Mutating a minibinder against a putative addiction module antidote protein

The target was a putative addiction module antidote protein from Bdellovibrionales.

Target sequence: MKKQTSFELDLMTKLRDPEFASAYIMSAIVDNDLAFLPIALGDVAKAHGISKLADETGINRRTLYKVFDKDGNPSFELVTQIADSLGLELQVKQKKAKRKRAS

Starting binder: SERERRLRRFEIRFVTVEDKLHRLEIRLDKILAKGRSPRAREVLRRVRKAQREVYRWKQEVFEKATDEENEEFLRRINREIEELQRMVEELEQ

The predicted pose of the binder on its target:
């Protein structure tokens, strides 16, 4: 089989914590890292159970794996469905002006 | 506290970059399993160097560093990861 490391096992353990999982996914969004977002979603989905996620969303497993691929480009609708099934709520917050100013 | 929340966010970002580097390492290992590639070996060396830099920063620097220093480190590591990602993509072509 493929190599598994203690990092992978540790990551899966951490991702079972909903607060850690939400922060992990949010890091991809905040950093505007579109290539990582489907991977991060896939990691969280694996930690909670792909079969369970498929049952809850009604999305078949083949489609979920395709979405979670490094080349995946899930629609916003799909991201929200997956997040909801994982017990996650997406929220929009107004950014503070963060530019450093001599003013 | 607000400081605790900021430190937690940095910790999550460190885990995120570690995962990205780990995935690059796996992809490079697959390339090298197919045959010799001096370029893939060099890219793997850079991935492993970045992994050691992140580990050391987390263990020895992070809690002593200012938020600005941690942000600068993560920006630098993310730039390196982006370059490494492009190089791995080329090697997989």
């Amino acid at each position: 089989m493929k190599k598994q490391t203690s990092f992978e096992l540790d990551l899966m353990t951490k991702l079972r914590d909903p607060e850690f999982a939400s922060a992990y996914i949010m890091s991809a969004i905040v950093d505007n890292d579109l290539a990582f977002l489907p991977i991060a979603l896939g990691d969280v989905a694996k930690a909670h159970g792909i079969s369970k996620l498929a049952d809850e969303t009604g999305i078949n497993r083949r489609t979920l794996y395709k979405v979670f691929d490094k080349d995946g480009n899930p629609s916003f609708e799909l991201v929200t469905q997956i997040a909801d099934s994982l017990g996650l709520e997406l929220q929009v917050k107004q950014k503070k002006a963060k530019r450093k100013r001599a003013s | 506290s607000e400081r605790e929340r900021r430190l937690r966010r940095f910790e999550i970002r460190f885990v995120t970059v570690e995962d990205k580097l780990h995935r690059l390492e796996i992809r490079l290992d697959k390339i090298l399993a197919k045959g010799r590639s001096p370029r893939a070996r060099e890219v793997l060396r850079r991935v492993r160097k970045a992994q050691r830099e992140v580990y050391r920063w987390k263990q020895e620097v992070f809690e002593k560093a200012t938020d600005e220093e941690n942000e600068e480190f993560l920006r630098r590591i993310n730039r390196e990861i982006e370059e490494l990602q492009r190089m791995v993509e080329e090697l997989e072509q």

All structures and outcomes here were computed from models of the binding interface rather than measured.

Step 1. Mutating the binder's Glu18 to Asp, Arg27 to Asn, Glu68 to Arg and Glu92 to Asp gave a design that scored far below the start. Glu18 had rested against target Phe7 and Arg27 against target Lys70, while the other two had no stable partner. The variant could not be placed reliably, leaving the cause unclear.

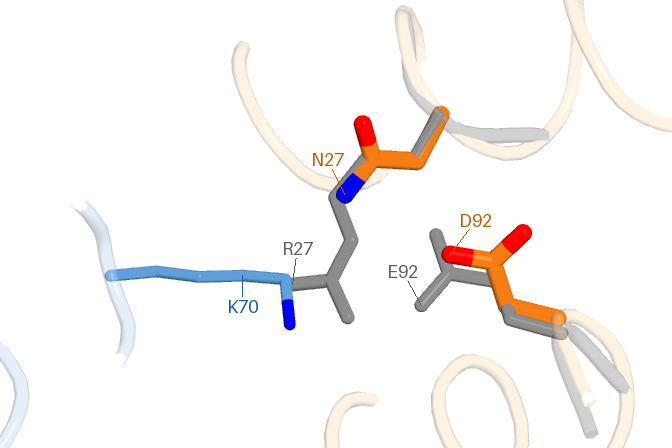
Binder Arg27 to Asn and Glu92 to Asp are overlaid on the earlier pose with target Lys70, with old side chains gray, new ones orange and target residues blue. Each close-up shows one of several predicted models, with close polar atoms joined by dashes; a bond that most other predictions lack is treated as absent in the text.

Step 2. Binder mutations Arg13 to Glu, Glu18 to Asp, Lys20 to Gln and Arg23 to Gln were strongly disfavored relative to the start. Lys20 and Arg23 had formed salt bridges with target Asp33 and Asp43, respectively. No trustworthy complex emerged, perhaps because positive charge was stripped away opposite an acidic surface.

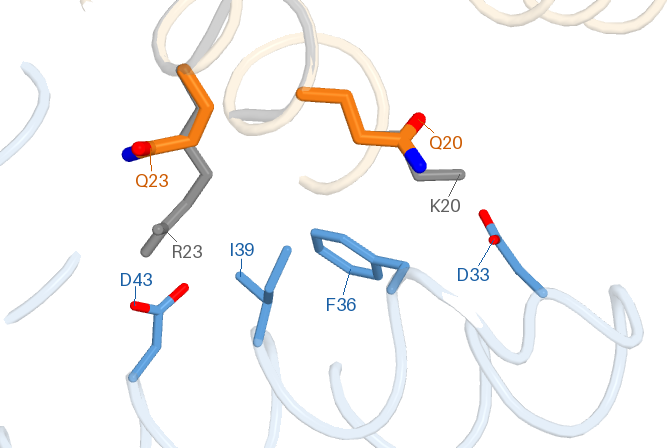
Binder Arg23 to Gln and Lys20 to Gln are overlaid on the earlier pose with target Asp33, Phe36, Ile39 and Asp43.

Step 3. With Ile12 to Pro, Lys20 to Ala and Asp29 to His, the binder was predicted to bind much worse than the start. Its placement was uncertain. Proline may have distorted the first helix where Ile12 had met target Phe20, Ala23 and Tyr24, but the other mutations also removed the salt-bridge partners of target Asp33 and Lys3.

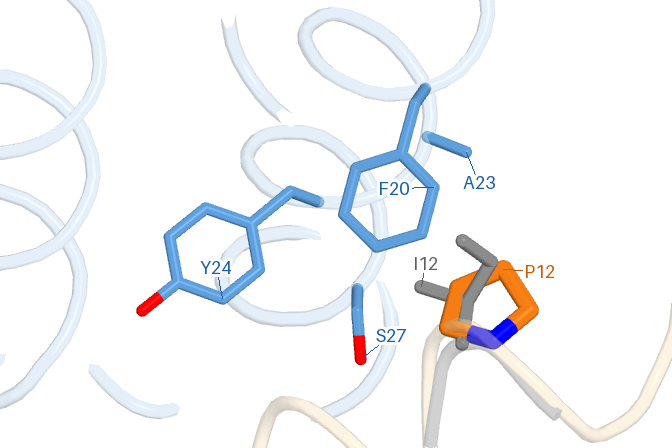
Binder Ile12 to Pro is overlaid on the earlier pose with target Phe20, Ala23 and Tyr24.

Step 4. The single binder mutation Asp19 to Arg scored far above the start and was carried forward. Asp19, on the first helix, had touched target Phe7 and hydrogen-bonded to target Tyr24, but sat near the negative charge of target Asp43. Arginine gave up that hydrogen bond, lay against target Phe7, Phe36 and Ile39, and took over the Asp43 salt bridge from binder Arg23. Relief of repulsion and broader packing probably explained the gain.

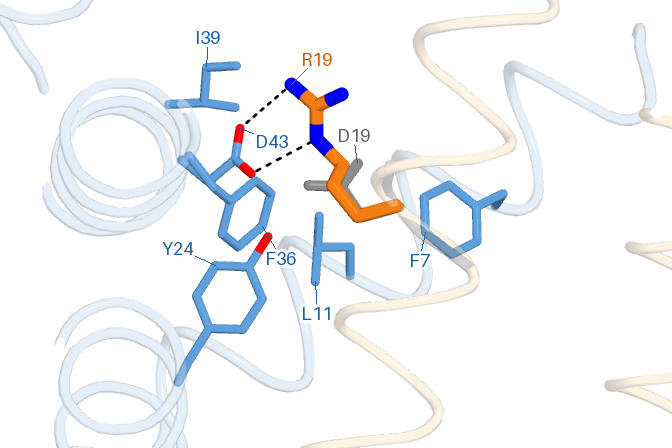
Binder Asp19 to Arg is shown with target Phe7, Tyr24, Phe36, Ile39 and Asp43.

Step 5. Changing binder Glu11 to Asp, Val15 to Gln and Glu25 to Gln was computed to be highly unfavorable against the best design so far. Val15 had leaned on target Phe20, whereas the glutamates made little or no contact. A polar amide may have suited that aromatic ring poorly, though no dependable model of the complex confirmed it.

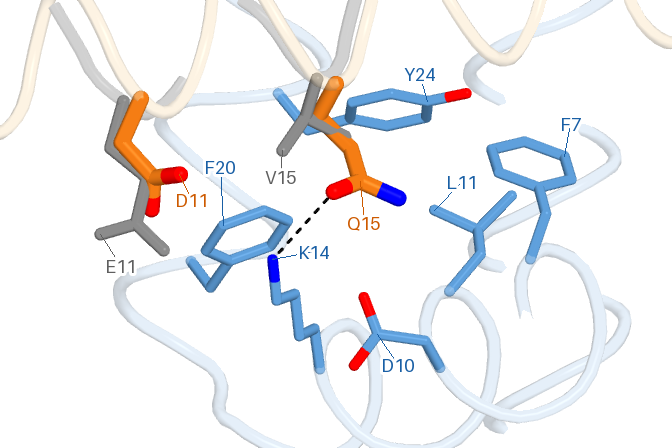
Binder Val15 to Gln and Glu11 to Asp are shown with target Lys14, Phe20 and Tyr24.

Step 6. Binder Arg8 to Lys, Glu18 to Lys and His22 to Ile together scored far below the best design so far. Lys8 preserved a salt bridge to target Glu19, and Lys18 still touched target Phe7. Ile22 also reached Phe7 but lost histidine's contacts with target Gln4 and Glu8, including a hydrogen bond to the latter. That loss may have mattered, despite a new hydrogen bond from binder Thr16 to target Ser27.

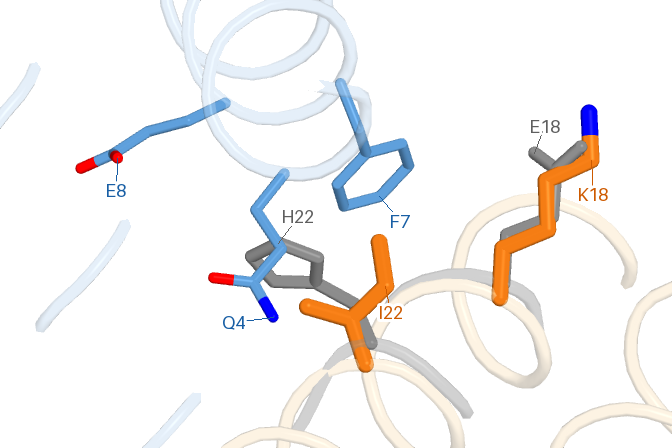
Binder His22 to Ile and Glu18 to Lys are shown with target Gln4, Phe7 and Glu8.

Step 7. Carrying only Ile12 to Thr, the binder was predicted to bind worse than the best design so far. Both side chains touched target Phe20 and Ala23, and binder Arg13 even gained a salt bridge to target Asp31. The contacts alone did not explain the drop, but threonine's hydroxyl was plausibly a poor match for this nonpolar patch.

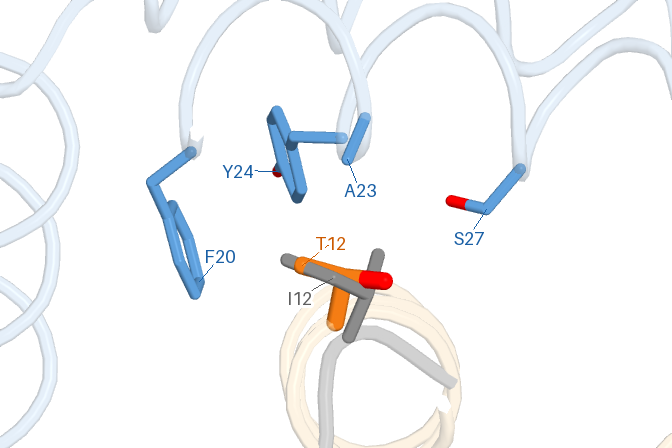
Binder Ile12 to Thr is shown with target Phe20, Ala23 and Tyr24.

Step 8. Binder Arg8 to Phe, Ile12 to Val and Glu18 to Gln were favored by the calculation and joined Arg19 in the best design so far. Phe8 traded a salt bridge with target Glu19 for packing against target Glu19, Phe20 and Ala23. Val12 and Gln18 kept their predecessors' partners, and binder Val15 gained contact with target Lys14. The ring may have helped by covering more nonpolar surface, although its effect was not isolated.

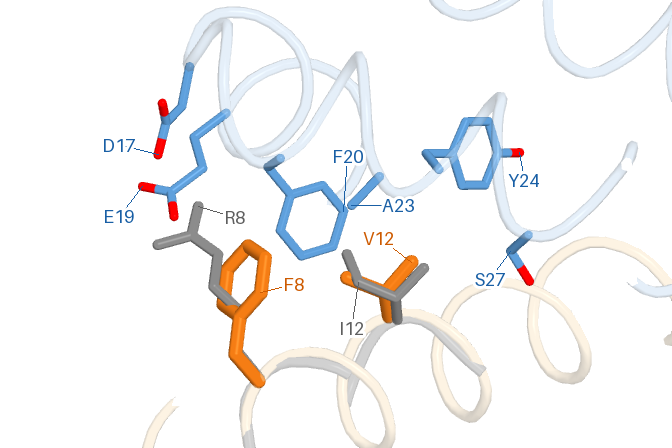
Binder Ile12 to Val and Arg8 to Phe are shown with target Glu19, Phe20 and Ala23.

Step 9. Mutating binder Lys20 to Phe, His22 to Tyr and Glu25 to Tyr was computed to be unfavorable relative to the step 8 design. Phe20 stayed against target Phe36 but could not replace lysine's salt bridge to target Asp33. Tyr22 retained the hydrogen bond to target Glu8, while both tyrosines lost contact with target Gln4. The added rings apparently did not repay these losses.

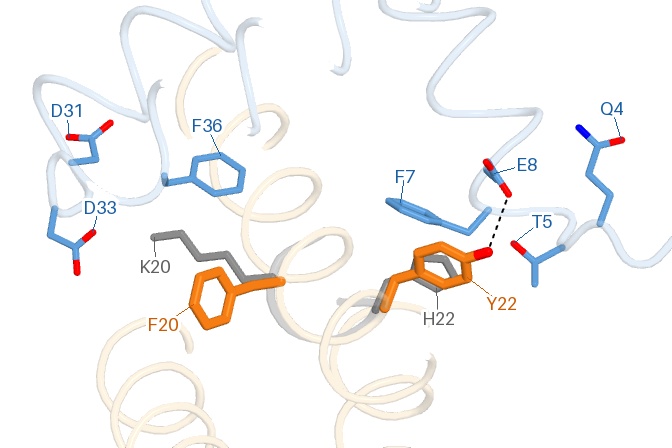
Binder His22 to Tyr and Lys20 to Phe are shown with target Gln4, Glu8, Asp33 and Phe36.

Step 10. A binder with Phe8 to His, Arg19 to Glu, Lys20 to Met and Arg23 to Lys scored far below the best design so far. It found no convincing position on the target. Glu19 probably restored the repulsion with target Asp43, and Met20 had no charge to offer target Asp33, but the mutations' effects could not be separated.

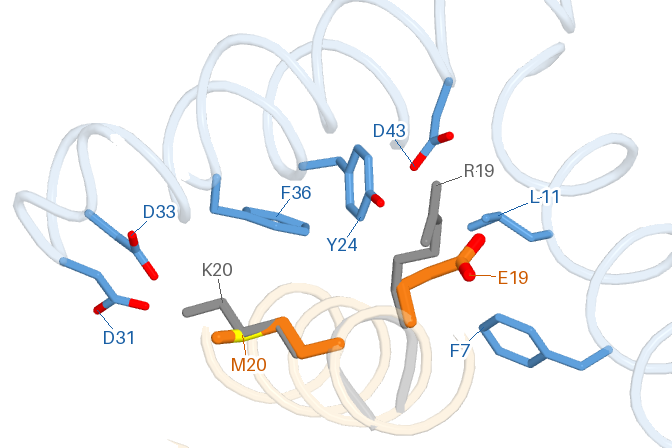
Binder Arg19 to Glu and Lys20 to Met are overlaid on the earlier pose with target Asp33, Phe36 and Asp43.

Step 11. Binder Arg13 to Gln, Arg19 to Gln, Arg23 to Gln and Asp29 to Asn scored about level with the best design so far and were not kept. Gln19 still met target Phe7 and Phe36 and replaced the salt bridge to target Asp43 with a hydrogen bond. Gln23 stayed against target Ile39, while binder Arg27 took over its contact with target Lys70. This suggested that a neutral hydrogen-bond donor could also serve at position 19.

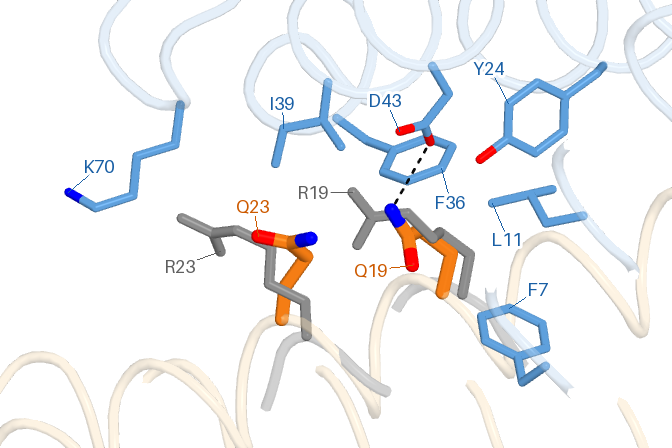
Binder Arg19 to Gln and Arg23 to Gln are shown with target Phe7, Ile39, Asp43 and Lys70.

Step 12. After Gln18 to Ala, Arg19 to Tyr and Glu25 to Asp, the binder was predicted to bind worse than the best design so far. Tyr19 touched target Phe7 and Leu11 but no longer engaged Phe36 or Asp43. Binder His22 also lost its hydrogen bond to target Glu8, and binder Phe8 its contact with target Ala23. Gains elsewhere, including a salt bridge from binder Arg13 to target Asp31, seemingly did not compensate.

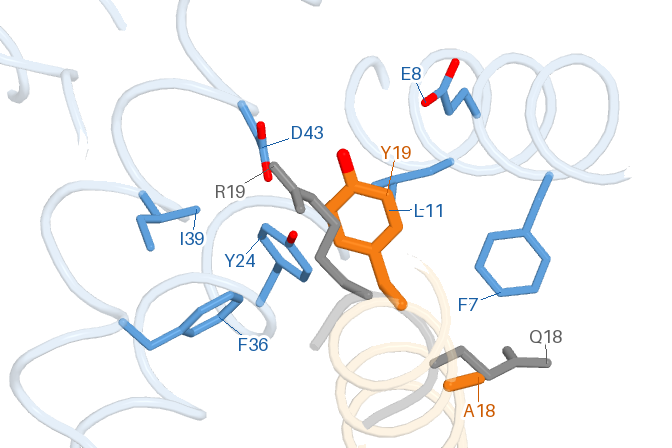
Binder Arg19 to Tyr and Gln18 to Ala are shown with target Phe7, Leu11, Phe36 and Asp43.

Step 13. Combining binder Arg19 to Tyr, Lys20 to Ala and Lys58 to Ala was strongly disfavored against the best design so far. No reliable arrangement was predicted. Lys58, on the second helix, had only grazed target Lys14, so removing the partners of both target Asp43 and Asp33 seemed the likelier cause.

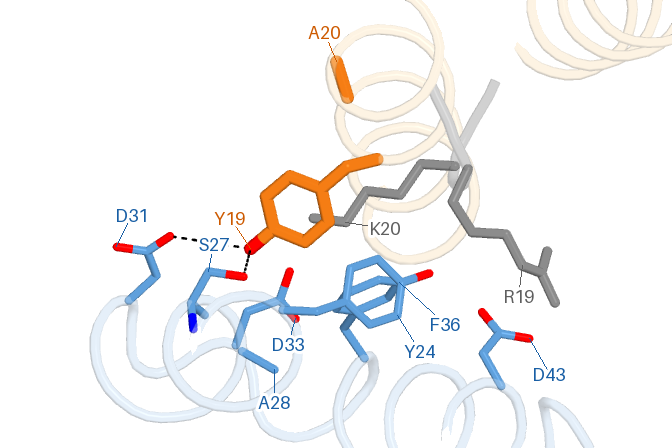
Binder Arg19 to Tyr and Lys20 to Ala are shown with target Asp33, Phe36 and Asp43.

Step 14. Binder Arg13 to Phe, Thr16 to Leu and Asp29 to Ser left predicted binding about unchanged, so the step 8 design stayed. Phe13 reached target Ser27, and Leu16 extended beyond target Phe36 to Tyr24, Ser27, Ala28 and Asp31. The contacts did not reveal why this wider packing brought no benefit.

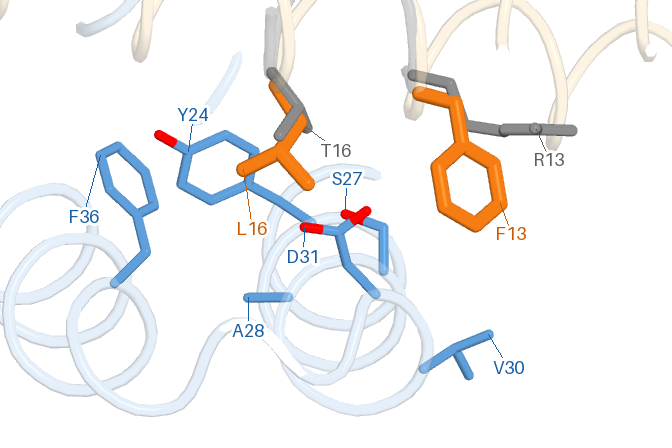
Binder Thr16 to Leu and Arg13 to Phe are shown with target Tyr24, Ser27, Asp31 and Phe36.

Step 15. With Thr16 to Val, Arg23 to Glu, Ile26 to Tyr and Gln85 to Glu, the binder scored above the best design so far, and all four were carried forward. Val16, with a methyl in place of threonine's hydroxyl, touched target Tyr24 as well as Phe36. Glu23 remained against target Ile39 and left target Lys70 to binder Arg27, while Tyr26 and Glu85 made no lasting contact. Better nonpolar packing at position 16 was one possible explanation, untested on its own.

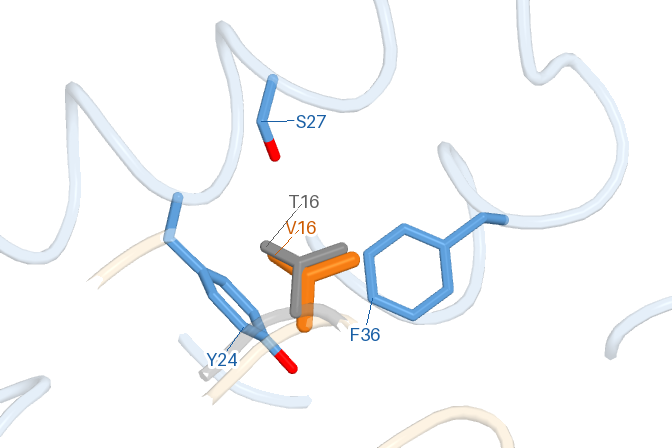
Binder Thr16 to Val is shown with target Tyr24, Ser27 and Phe36.

Step 16. Binder Glu11 to Asp, Asp29 to Glu and Arg86 to Ala were computed to be roughly neutral against the step 15 design and were set aside. The shorter Asp11 lost contact with target Phe20 but held the salt bridge to target Lys14, which may have sufficed. The other positions had no consistent target partner before or after.

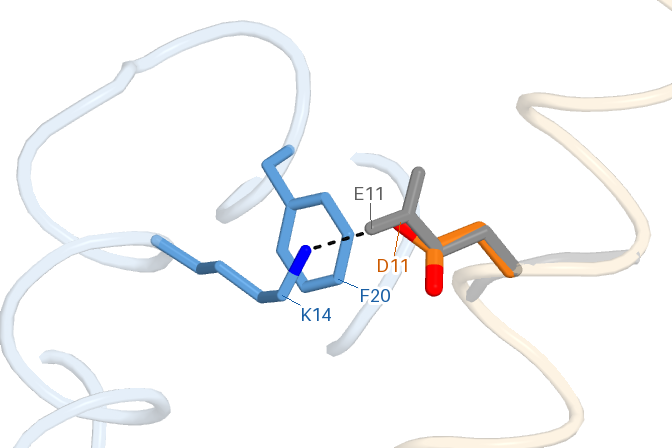
Binder Glu11 to Asp is shown with target Lys14 and Phe20.

Step 17. Binder Val12 to Ile, Ser37 to Asn and Tyr55 to Lys scored about the same as the best design so far and were not adopted. Isoleucine met target Phe20 and Ala23 just as valine had, suggesting that either suited the patch. Binder positions 37, in a loop, and 55, on the second helix, formed no persistent target contacts.

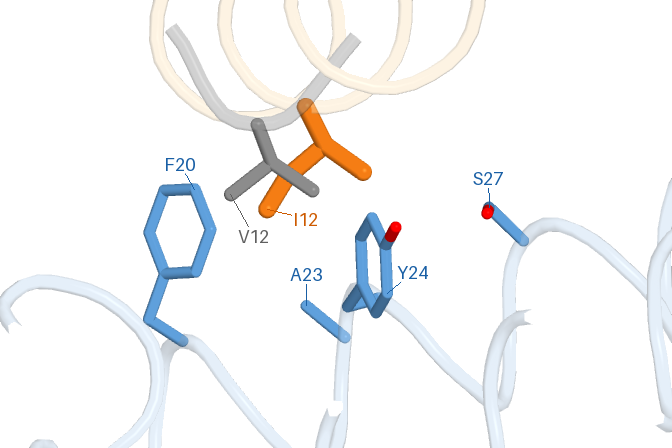
Binder Val12 to Ile is shown with target Phe20, Ala23 and Tyr24.

The best design overall came from step 15 and was predicted to bind far better than the start. It carried Arg8 to Phe, Ile12 to Val, Thr16 to Val, Glu18 to Gln, Asp19 to Arg, Arg23 to Glu, Ile26 to Tyr and Gln85 to Glu.

Final binder: SERERRLFRFEVRFVVVQRKLHELEYRLDKILAKGRSPRAREVLRRVRKAQREVYRWKQEVFEKATDEENEEFLRRINREIEELERMVEELEQ

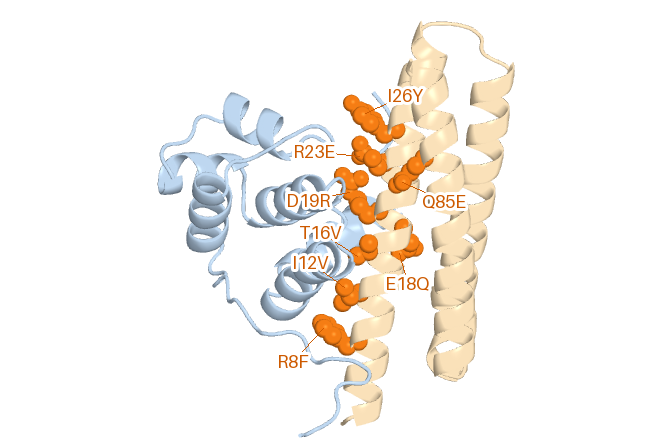
The final complex is shown with the target pale blue, the binder pale orange and side chains that differ from the start as orange spheres.

The predictions favored a binder whose first helix laid nonpolar side chains along the target's Phe20, Ala23, Tyr24 and Phe36. That face had Phe at position 8, Val or Ile at 12, and Val at 15 and 16. The clearest preference was at binder position 19, for a long side chain able to lie against target Phe7 and Phe36 while pairing with target Asp43. Arg did this, and Gln appeared to serve in one combination. Around this core, the favored design paired binder Lys20 with target Asp33, binder His22 with target Glu8, and an acid at binder position 11 with target Lys14, though none of these was tested alone.

The calculation disfavored an acid at binder position 19 and polar Thr at 12. On the weaker evidence of combined mutations, it also disfavored Pro at 12, Gln at 15, Tyr at 19, and replacing Lys20 or His22. Extra contacts alone did not ensure better predicted binding.